The binder covers a mostly helical surface of its target, an AraC family transcriptional regulator from Bacteroidales. Exposed aromatic side chains offer places for nonpolar packing, and the charged and polar groups among them offer salt bridges and hydrogen bonds.

Target sequence: MKKIAIIVVGIISLWGCSQPKNDTTMNTQELQLTQEWDKVFPQSDKVRFYDRQFITREEINHATVQRFESLLDDYLTQKAETDGIPTVAYFAEQCNLSAGYFGELVKVETGRTAQDFIADRIVRRAKELLNSQTLSIAQVADRLGFGYPQHFVRFFKRKTGMTPTEYRAA

Starting binder, a 70-residue minibinder: HHHHHHDEEIIEILIILSIIMPYLQKIINILYEKYSDKLSEEEKKILDKIRIILLRAIDKIDKYIRKNKQ

Co-folded model of the target and the binder:
């Protein structure tokens, strides 16, 4: 309770610190905030506490992205043929997150939008199926959940610069 | 232009923020996920926007701190 109250006061006080500052000294509000914060977190512990919280945050976020990757790979091998091209909303729901929050998490962790991440994995799976030489282009499209083979051809060419037939002949 | 004392003060403030902001995010997550039956659709949208803003802010602050620790 006491630590939460100090945290809330700290947040409100730091909002006030958005004002332009003198180059050489902390203003009175900043000094008071630092002093109140030091009562909760001794100076020697603040950096260690931040480092542990950062590590914990990164572990949770990485685990979510790893779960997303695993779900996507499983979807592309097991569900895409029957259920169609996967959506960002589907994976967000599987991770118990809103689509907006999930998309932002993927973007901050991977540097790409969730939609681009999905598209890149579809291309990777498409290349695997094309390399096996066992399926026609239409069968590859169907396996990946494209309703029409020409939609797959356009998608693949847009993403790789070549048609599936050209890729297979290379 | 490079001022070491300004950089140290900014980083200390950002460390305090990066400790505090995840607790706000946790509170918002609890409100959004566990109290969804008590929230209007408009309230859910507002809380979700706040969650997204906090995620972005935390990421930017962490990147700044990590870059300046190296």
């Amino acid at each position: 309770m006491k630590k939460i109250a100090i945290i809330v006061v700290g947040i409100i006080s730091l909002w006030g610190c958005s004002q332009p500052k003198n180059d050489t000294t902390m203003n009175t509000q900043e000094l008071q905030l630092t002093q109140e914060w030091d009562k909760v977190f001794p100076q020697s512990d603040k950096v260690r506490f931040y480092d542990r919280q950062f590590i914990t945050r990164e572990e949770i976020n990485h685990a979510t992205v790893q779960r997303f990757e695993s779900l996507l790979d499983d979807y592309l091998t097991q569900k895409a043929e029957t259920d169609g091209i996967p959506t960002v909303a589907y994976f967000a729901e599987q991770c118990n997150l809103s689509a907006g929050y999930f998309g932002e998490l993927v973007k901050v962790e991977t540097g790409r939008t969730a939609q681009d991440f999905i598209a890149d994995r579809i291309v990777r799976r498409a290349k695997e199926l094309l390399n096996s030489q066992t399926l026609s282009i239409a069968q590859v499209a169907d396996r990946l959940g494209f309703g029409y083979p020409q939609h797959f051809v356009r998608f693949f060419k847009r993403k790789t610069g070549m048609t599936p037939t050209e890729y297979r002949a290379a | 232009h490079h001022h070491h004392h300004h950089d140290e003060e900014i980083i200390e403030i950002l460390i305090i923020l990066s400790i505090i902001m995840p607790y706000l995010q946790k509170i918002i997550n609890i409100l959004y996920e566990k109290y969804s039956d008590k929230l209007s659709e408009e309230e859910k949208k507002i809380l979700d926007k706040i969650r997204i803003i906090l995620l972005r802010a935390i990421d930017k602050i962490d990147k700044y701190i990590r870059k300046n620790k190296q």

The binder's first helix lies against target Trp37, Phe49 and Tyr50. Its second runs from target Ser98, past Tyr101, Glu104 and Leu105, to Arg57, Phe54 and Tyr50. All structures and binding effects here are model predictions, and experiments might show otherwise.

Each variant is made from, and compared with, the parent sequence, meaning the best design up to that point. Substitutions always refer to the binder.

## Variant 1: I16P

Computed for I16P: much weaker binding to the target. Binder Ile16, in the first helix, rests against target Trp37, whereas the proline variant has no reliable docked arrangement. Proline lacks the amide hydrogen needed for helical hydrogen bonding, so a distorted backbone is a likely cause.

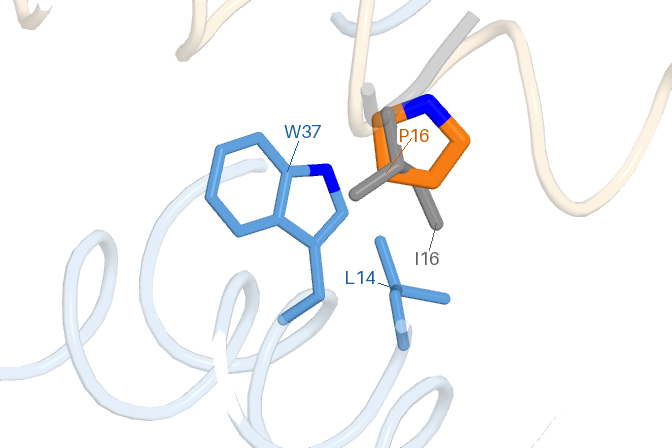
I16P overlaid on the parent's pose near target Leu14 and Trp37, with the old side chain gray, the new one orange and target residues blue. These views use one predicted model apiece and draw its polar contacts as dashes; the text follows the consensus of the predictions, so the two can differ.

## Variant 2: L55I

In this model, L55I appears to leave the binder worse at binding the target. Binder Leu55, in the second helix, nestles against target Tyr101, Glu104 and Leu105, and isoleucine reaches the same residues. However, binder Ile52 loses Tyr101, while binder Glu12 picks up target Gln43. Isoleucine branches closer to the backbone than leucine, which may disturb the local fit.

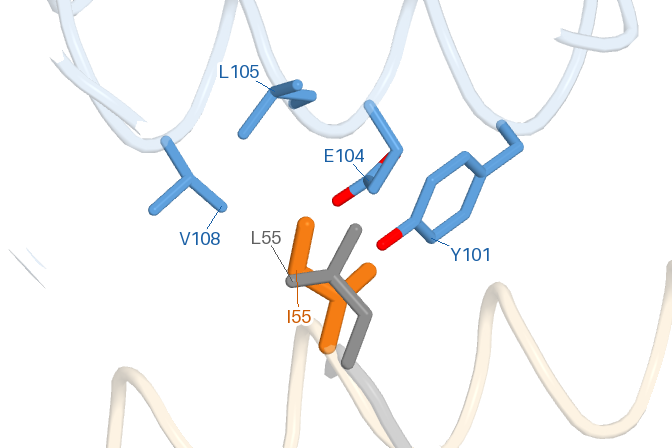
L55I beside target Tyr101, Glu104, Leu105 and Val108.

## Variant 3: L55A

Under the L55A variant, interaction with the target is predicted to be strongly disfavoured. The complex can no longer be modelled with confidence. Alanine suits a helix well, so the likelier problem is that its methyl group cannot fill the space leucine occupies against target Tyr101, Glu104 and Leu105.

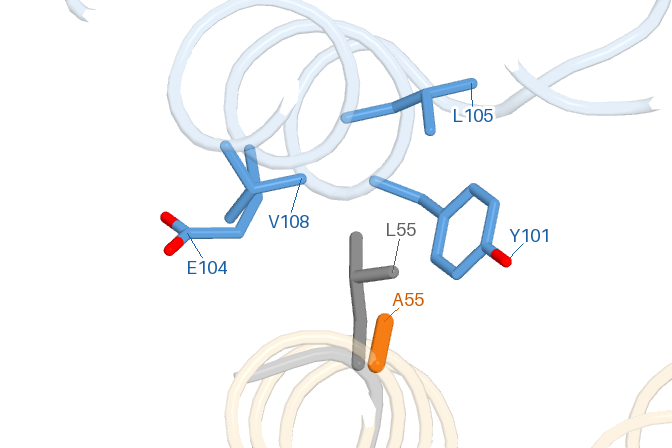
L55A overlaid on the parent's pose, with target Tyr101, Glu104, Leu105 and Val108.

## Variant 4: H6D

For the H6D variant, we'd expect binding on par with the parent's. Neither histidine nor aspartate at this early position in the first helix keeps a lasting contact with the target. The pose moves, bringing binder Ile19 against target Lys46 and ending the packing of binder Gln25 against target Tyr101, with no clear net effect. The parent is retained.

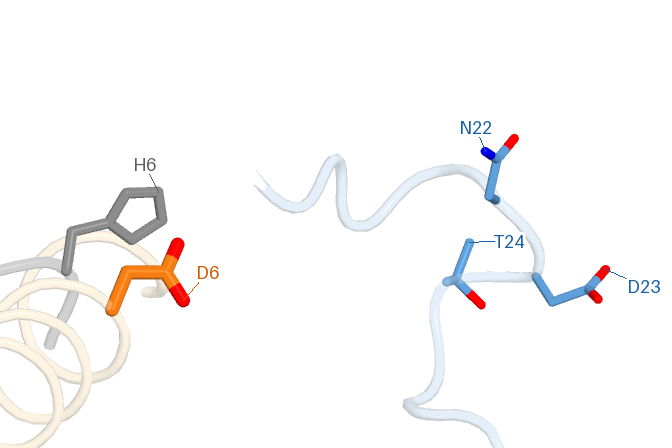
H6D with target Asn22, Asp23 and Thr24.

## Variant 5: I20F

Computed for I20F: essentially unaltered binding to the target. Binder Ile20, in the first helix, touches target Trp37; phenylalanine keeps that contact and also reaches target Ile12. Binder Asp62 gains packing against target Tyr50, while binder Gln25 loses its packing against target Tyr101. There seems to be room for a ring but no advantage in it, and Ile20 stays.

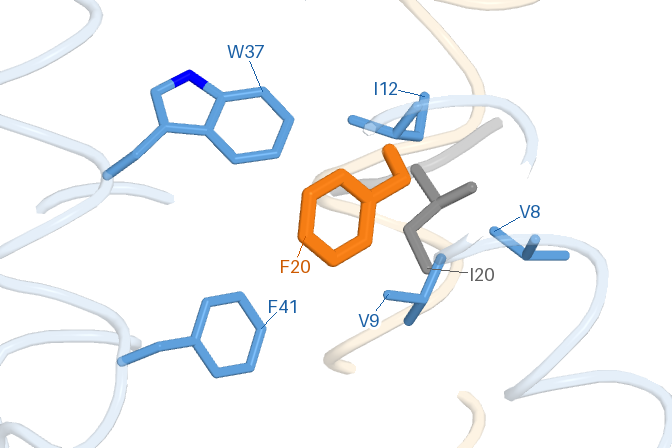
I20F, with the old binder overlaid on the new pose, among target Val8, Val9, Ile12, Trp37 and Phe41.

## Variant 6: S18M

In this model, S18M appears to make the binder poorer at binding the target. Both serine and methionine at this first-helix position lie against target Tyr50. Although binder Ile19 gains target Lys46, packing is lost between binder Ile15 and target Tyr50, binder Pro22 and target Arg57, and binder Gln25 and target Tyr101. The longer side chain may crowd Tyr50 and ease its neighbours off the surface.

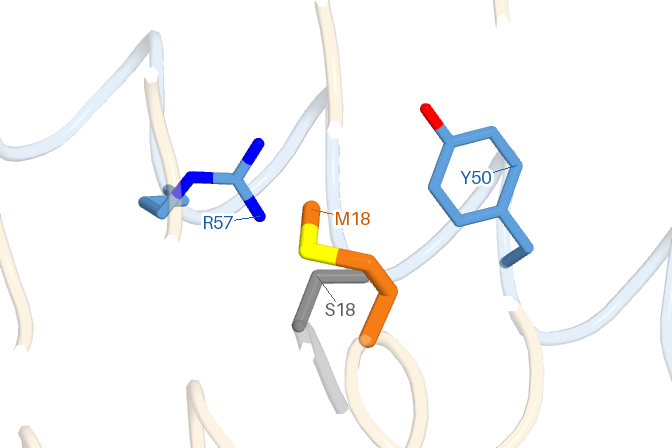
S18M beside target Tyr50 and Arg57.

## Variant 7: N29Q

Under the N29Q variant, interaction with the target is predicted to be favoured. Neither amide side chain, in the first helix, holds a persistent target contact. The pose shifts and binder Gln25 stops packing against target Tyr101, so the contacts do not explain the gain. Glutamine generally suits helices better than asparagine, which may help. N29Q enters the parent sequence.

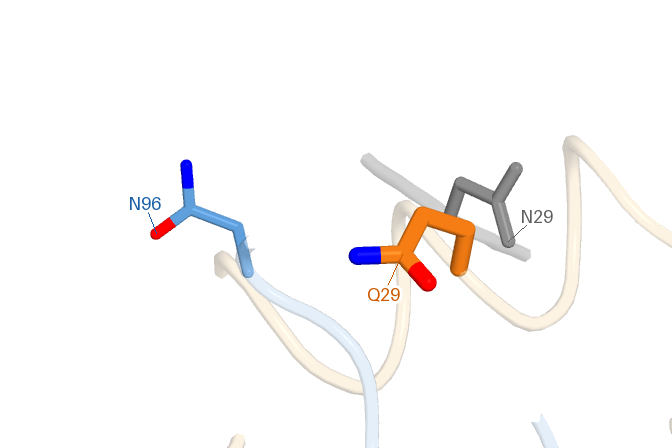
N29Q with target Asn96.

## Variant 8: D62E

For the D62E variant, we'd expect binding far weaker than the parent's. Binder Asp62, in the second helix, hydrogen bonds to target Tyr50, lies against Phe54 and forms a salt bridge with Arg57. With glutamate, no dependable binding mode emerges. The charge is unchanged, so the extra methylene probably carries the carboxylate out of register with its partners.

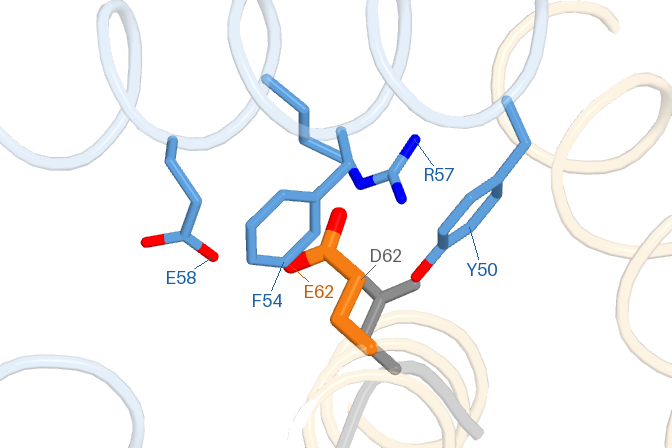
D62E overlaid on the parent's pose, with target Tyr50, Phe54, Arg57 and Glu58.

## Variant 9: I15D

Computed for I15D: much weaker binding to the target. Binder Ile15, in the first helix, leans on target Tyr50, and the aspartate variant cannot be placed convincingly. The substitution removes nonpolar surface and would probably hold a charge against the aromatic ring, where shedding water is costly.

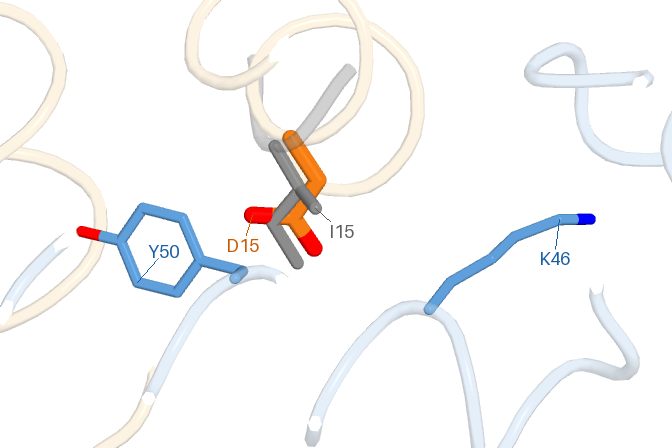
I15D overlaid on the parent's pose, beside target Lys46 and Tyr50.

## Variant 10: E12A

In this model, E12A appears to leave the binder no better or worse at binding the target. Binder Glu12, in the first helix, pairs with target Lys46 in the starting design but only grazes target Gln43 in the current parent. Alanine makes no lasting contact, and the pose shifts. The glutamate seems to contribute little here, though it stays in the parent.

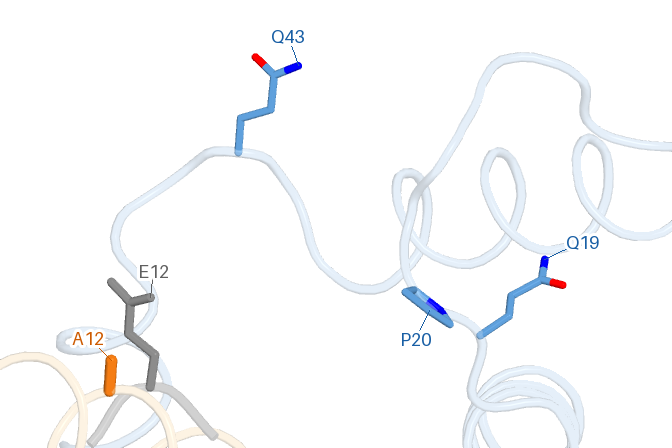
E12A with target Gln19, Pro20 and Gln43.

## Variant 11: D48H

Under the D48H variant, interaction with the target is predicted to be heavily disfavoured. Binder Asp48, in the second helix, hydrogen bonds to Ser98 in a target loop. With histidine, the binder's placement becomes uncertain. A bulkier, mostly neutral ring probably cannot reproduce the way a compact carboxylate accepts that bond.

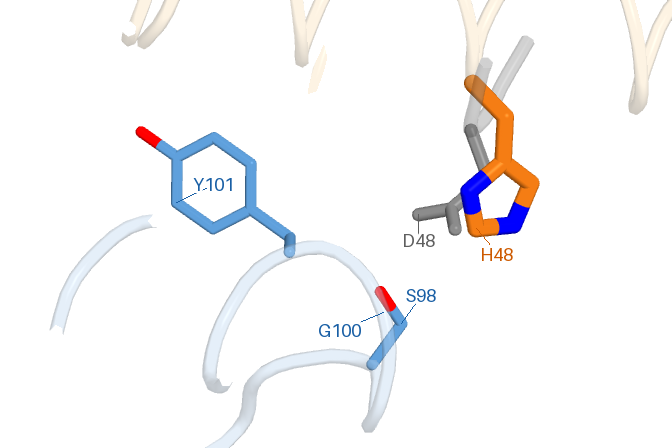
D48H overlaid on the parent's pose, with target Ser98, Gly100 and Tyr101.

## Variant 12: P22D

For the P22D variant, we'd expect binding stronger than the parent's. Binder Pro22, in the first helix, simply rests against target Arg57. Aspartate forms a salt bridge with that arginine and touches target Gln53, and in the shifted pose binder Tyr23 meets target Ile7. Charge pairing and the removal of a proline from the helix may both help; this variant cannot separate them. The parent now carries P22D/N29Q.

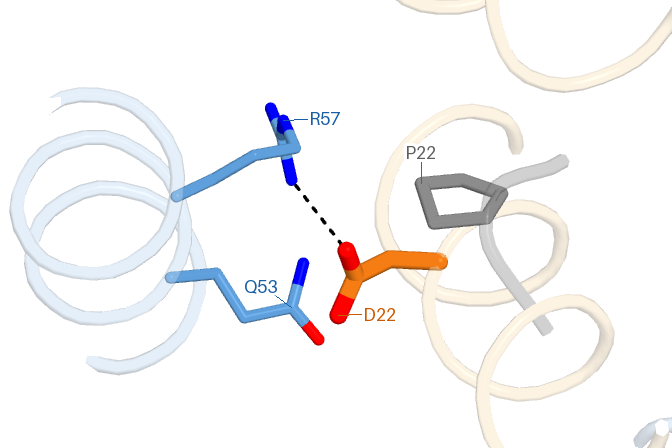
P22D beside target Gln53 and Arg57.

## Variant 13: I19P

Computed for I19P: weaker binding to the target. Binder Ile19, in the first helix, sits against target Phe49 and Tyr50; proline keeps both and adds Gln53. Binder Ile15 gains target Val47, and binder Asp22 trades packing against target Gln53 for packing against Arg57. Binder Ile16 loses target Trp37, while binder Glu12 moves away from the like charge of target Asp38. This reshuffling suggests that proline bends the helix, at a cost the new contacts do not repay.

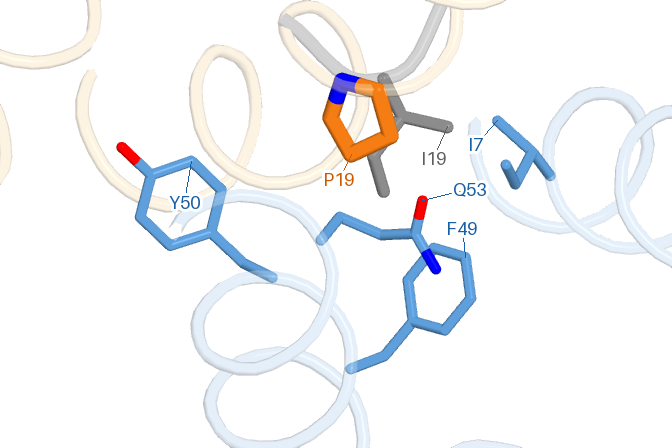
I19P, with the old binder overlaid on the new pose, among target Ile7, Phe49, Tyr50 and Gln53.

## Variant 14: I15T

In this model, I15T appears to leave the binder far worse at binding the target. Binder Ile15 now touches target Lys46 as well as Tyr50, and the threonine variant yields no trustworthy complex. Threonine keeps isoleucine's branching but is smaller and more polar. Together with I15D, this points to a need for nonpolar bulk, since even an uncharged replacement fares badly.

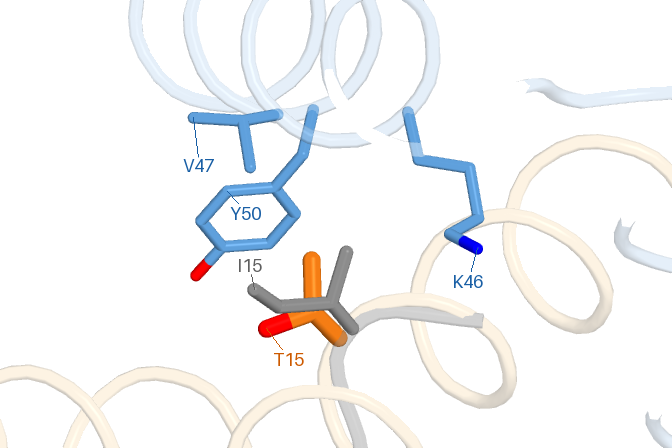
I15T overlaid on the parent's pose, with target Lys46, Val47 and Tyr50.

## Variant 15: L17F

Under the L17F variant, interaction with the target is predicted to be largely unaffected. Binder Leu17, in the first helix, only brushes target Leu14, and phenylalanine finds no regular partner. The position seems too peripheral for a larger side chain to matter, and the parent keeps leucine.

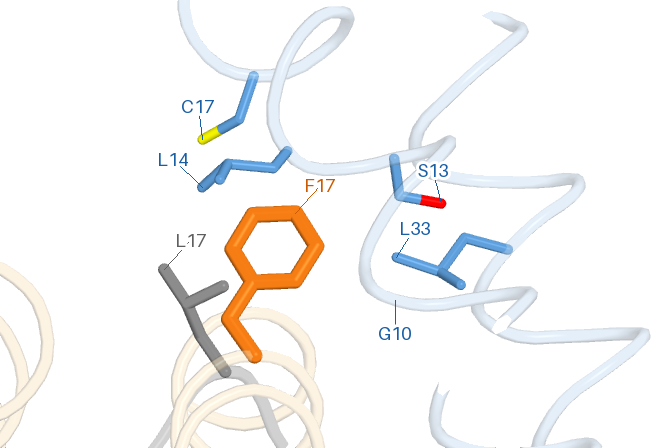
L17F with target Gly10, Ser13, Leu14, Cys17 and Leu33.

## Variant 16: L55I

For L55I, now made in the P22D/N29Q parent, we'd expect binding far weaker than that parent's. Isoleucine keeps target Tyr101 and Glu104 but this time misses Leu105. Binder Arg51 gains a hydrogen bond to Tyr101, while binder Gln25 loses one and binder Ile52 no longer packs against that ring. Binder Tyr23 also loses target Ile7. Leucine's shape again seems to matter, and the same substitution can cost more in a different background.

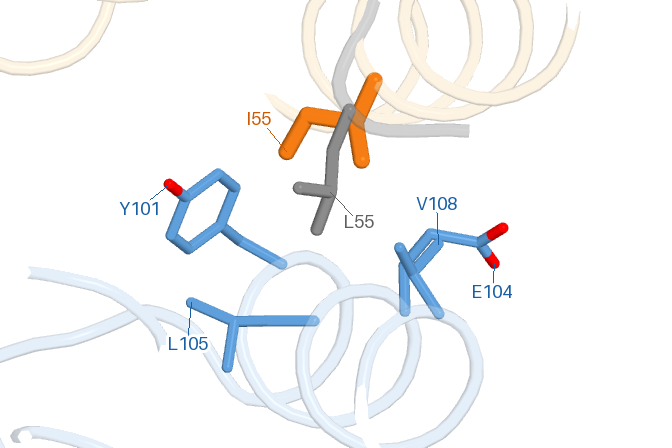
L55I in the P22D/N29Q parent, beside target Tyr101, Glu104, Leu105 and Val108.

## Variant 17: I16T

Computed for I16T: binding to the target about unchanged. Binder Ile16 contacts target Trp37, whereas threonine touches target Leu14, and binder Glu12 is no longer near the like charge of target Asp38. Since the Trp37 contact appears dispensable, the earlier I16P result more probably reflects damage to the backbone. Ile16 stays in the parent.

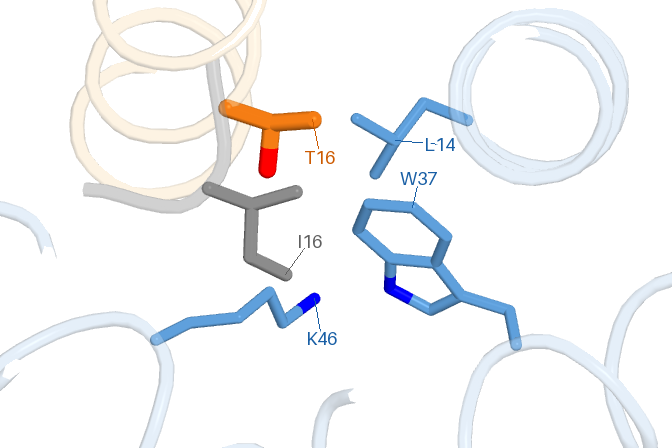
I16T with target Leu14, Trp37 and Lys46.

## Variant 18: I58L

In this model, I58L appears to leave the binder better at binding the target. Isoleucine and leucine at this second-helix position both lie against target Arg57, so the contacts offer no clear explanation. Leucine may fit the arginine's aliphatic stem more closely, or may simply steady the helix. I58L is carried forward.

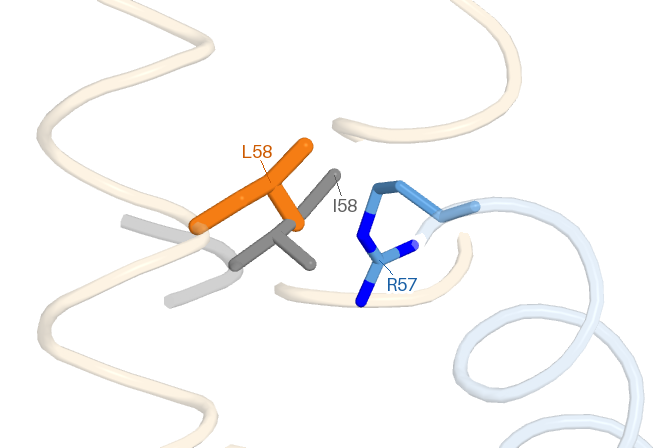
I58L beside target Arg57.

## What the target asks of a binder

The best design carries P22D/N29Q/I58L. Its interface is modelled with confidence, and it is predicted to bind much better than the starting binder.

Final sequence: HHHHHHDEEIIEILIILSIIMDYLQKIIQILYEKYSDKLSEEEKKILDKIRIILLRALDKIDKYIRKNKQ

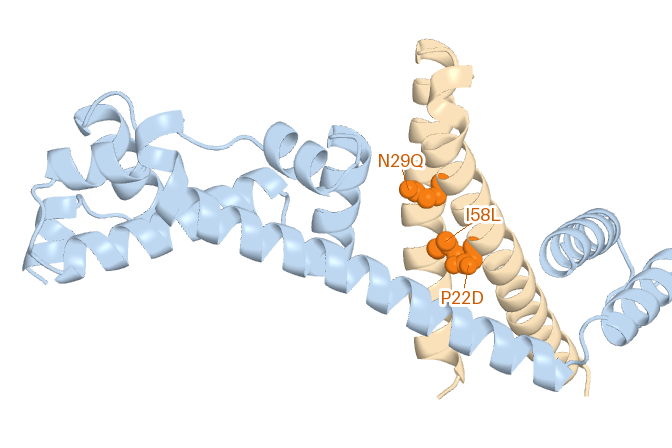
The whole final complex, with the target pale blue, the binder pale orange and the side chains that differ from the start as orange spheres.

The predictions favour nonpolar side chains of the right size and shape against the target's tyrosines. Binder position 15 needs bulk like isoleucine's against target Tyr50 and Lys46, with Ile19 nearby covering target Phe49 and Tyr50. Binder position 55 prefers leucine to isoleucine or alanine against target Tyr101, Glu104 and Leu105.

They also favour short carboxylates at particular polar sites: binder Asp48 at target Ser98, Asp62 between target Tyr50 and Arg57, and Asp22 at target Gln53 and Arg57. Leucine at binder position 58 is preferred beside that same arginine, and glutamine at 29 helps without a steady contact.

Binder positions 6, 12, 17 and 20 tolerate the substitutions tried, and 16 accepts threonine. The changes to avoid, on these predictions, are proline at 16 or 19, small polar residues at 15, a long side chain such as methionine at 18, histidine at 48, and the seemingly conservative swaps to isoleucine at 55 and glutamate at 62.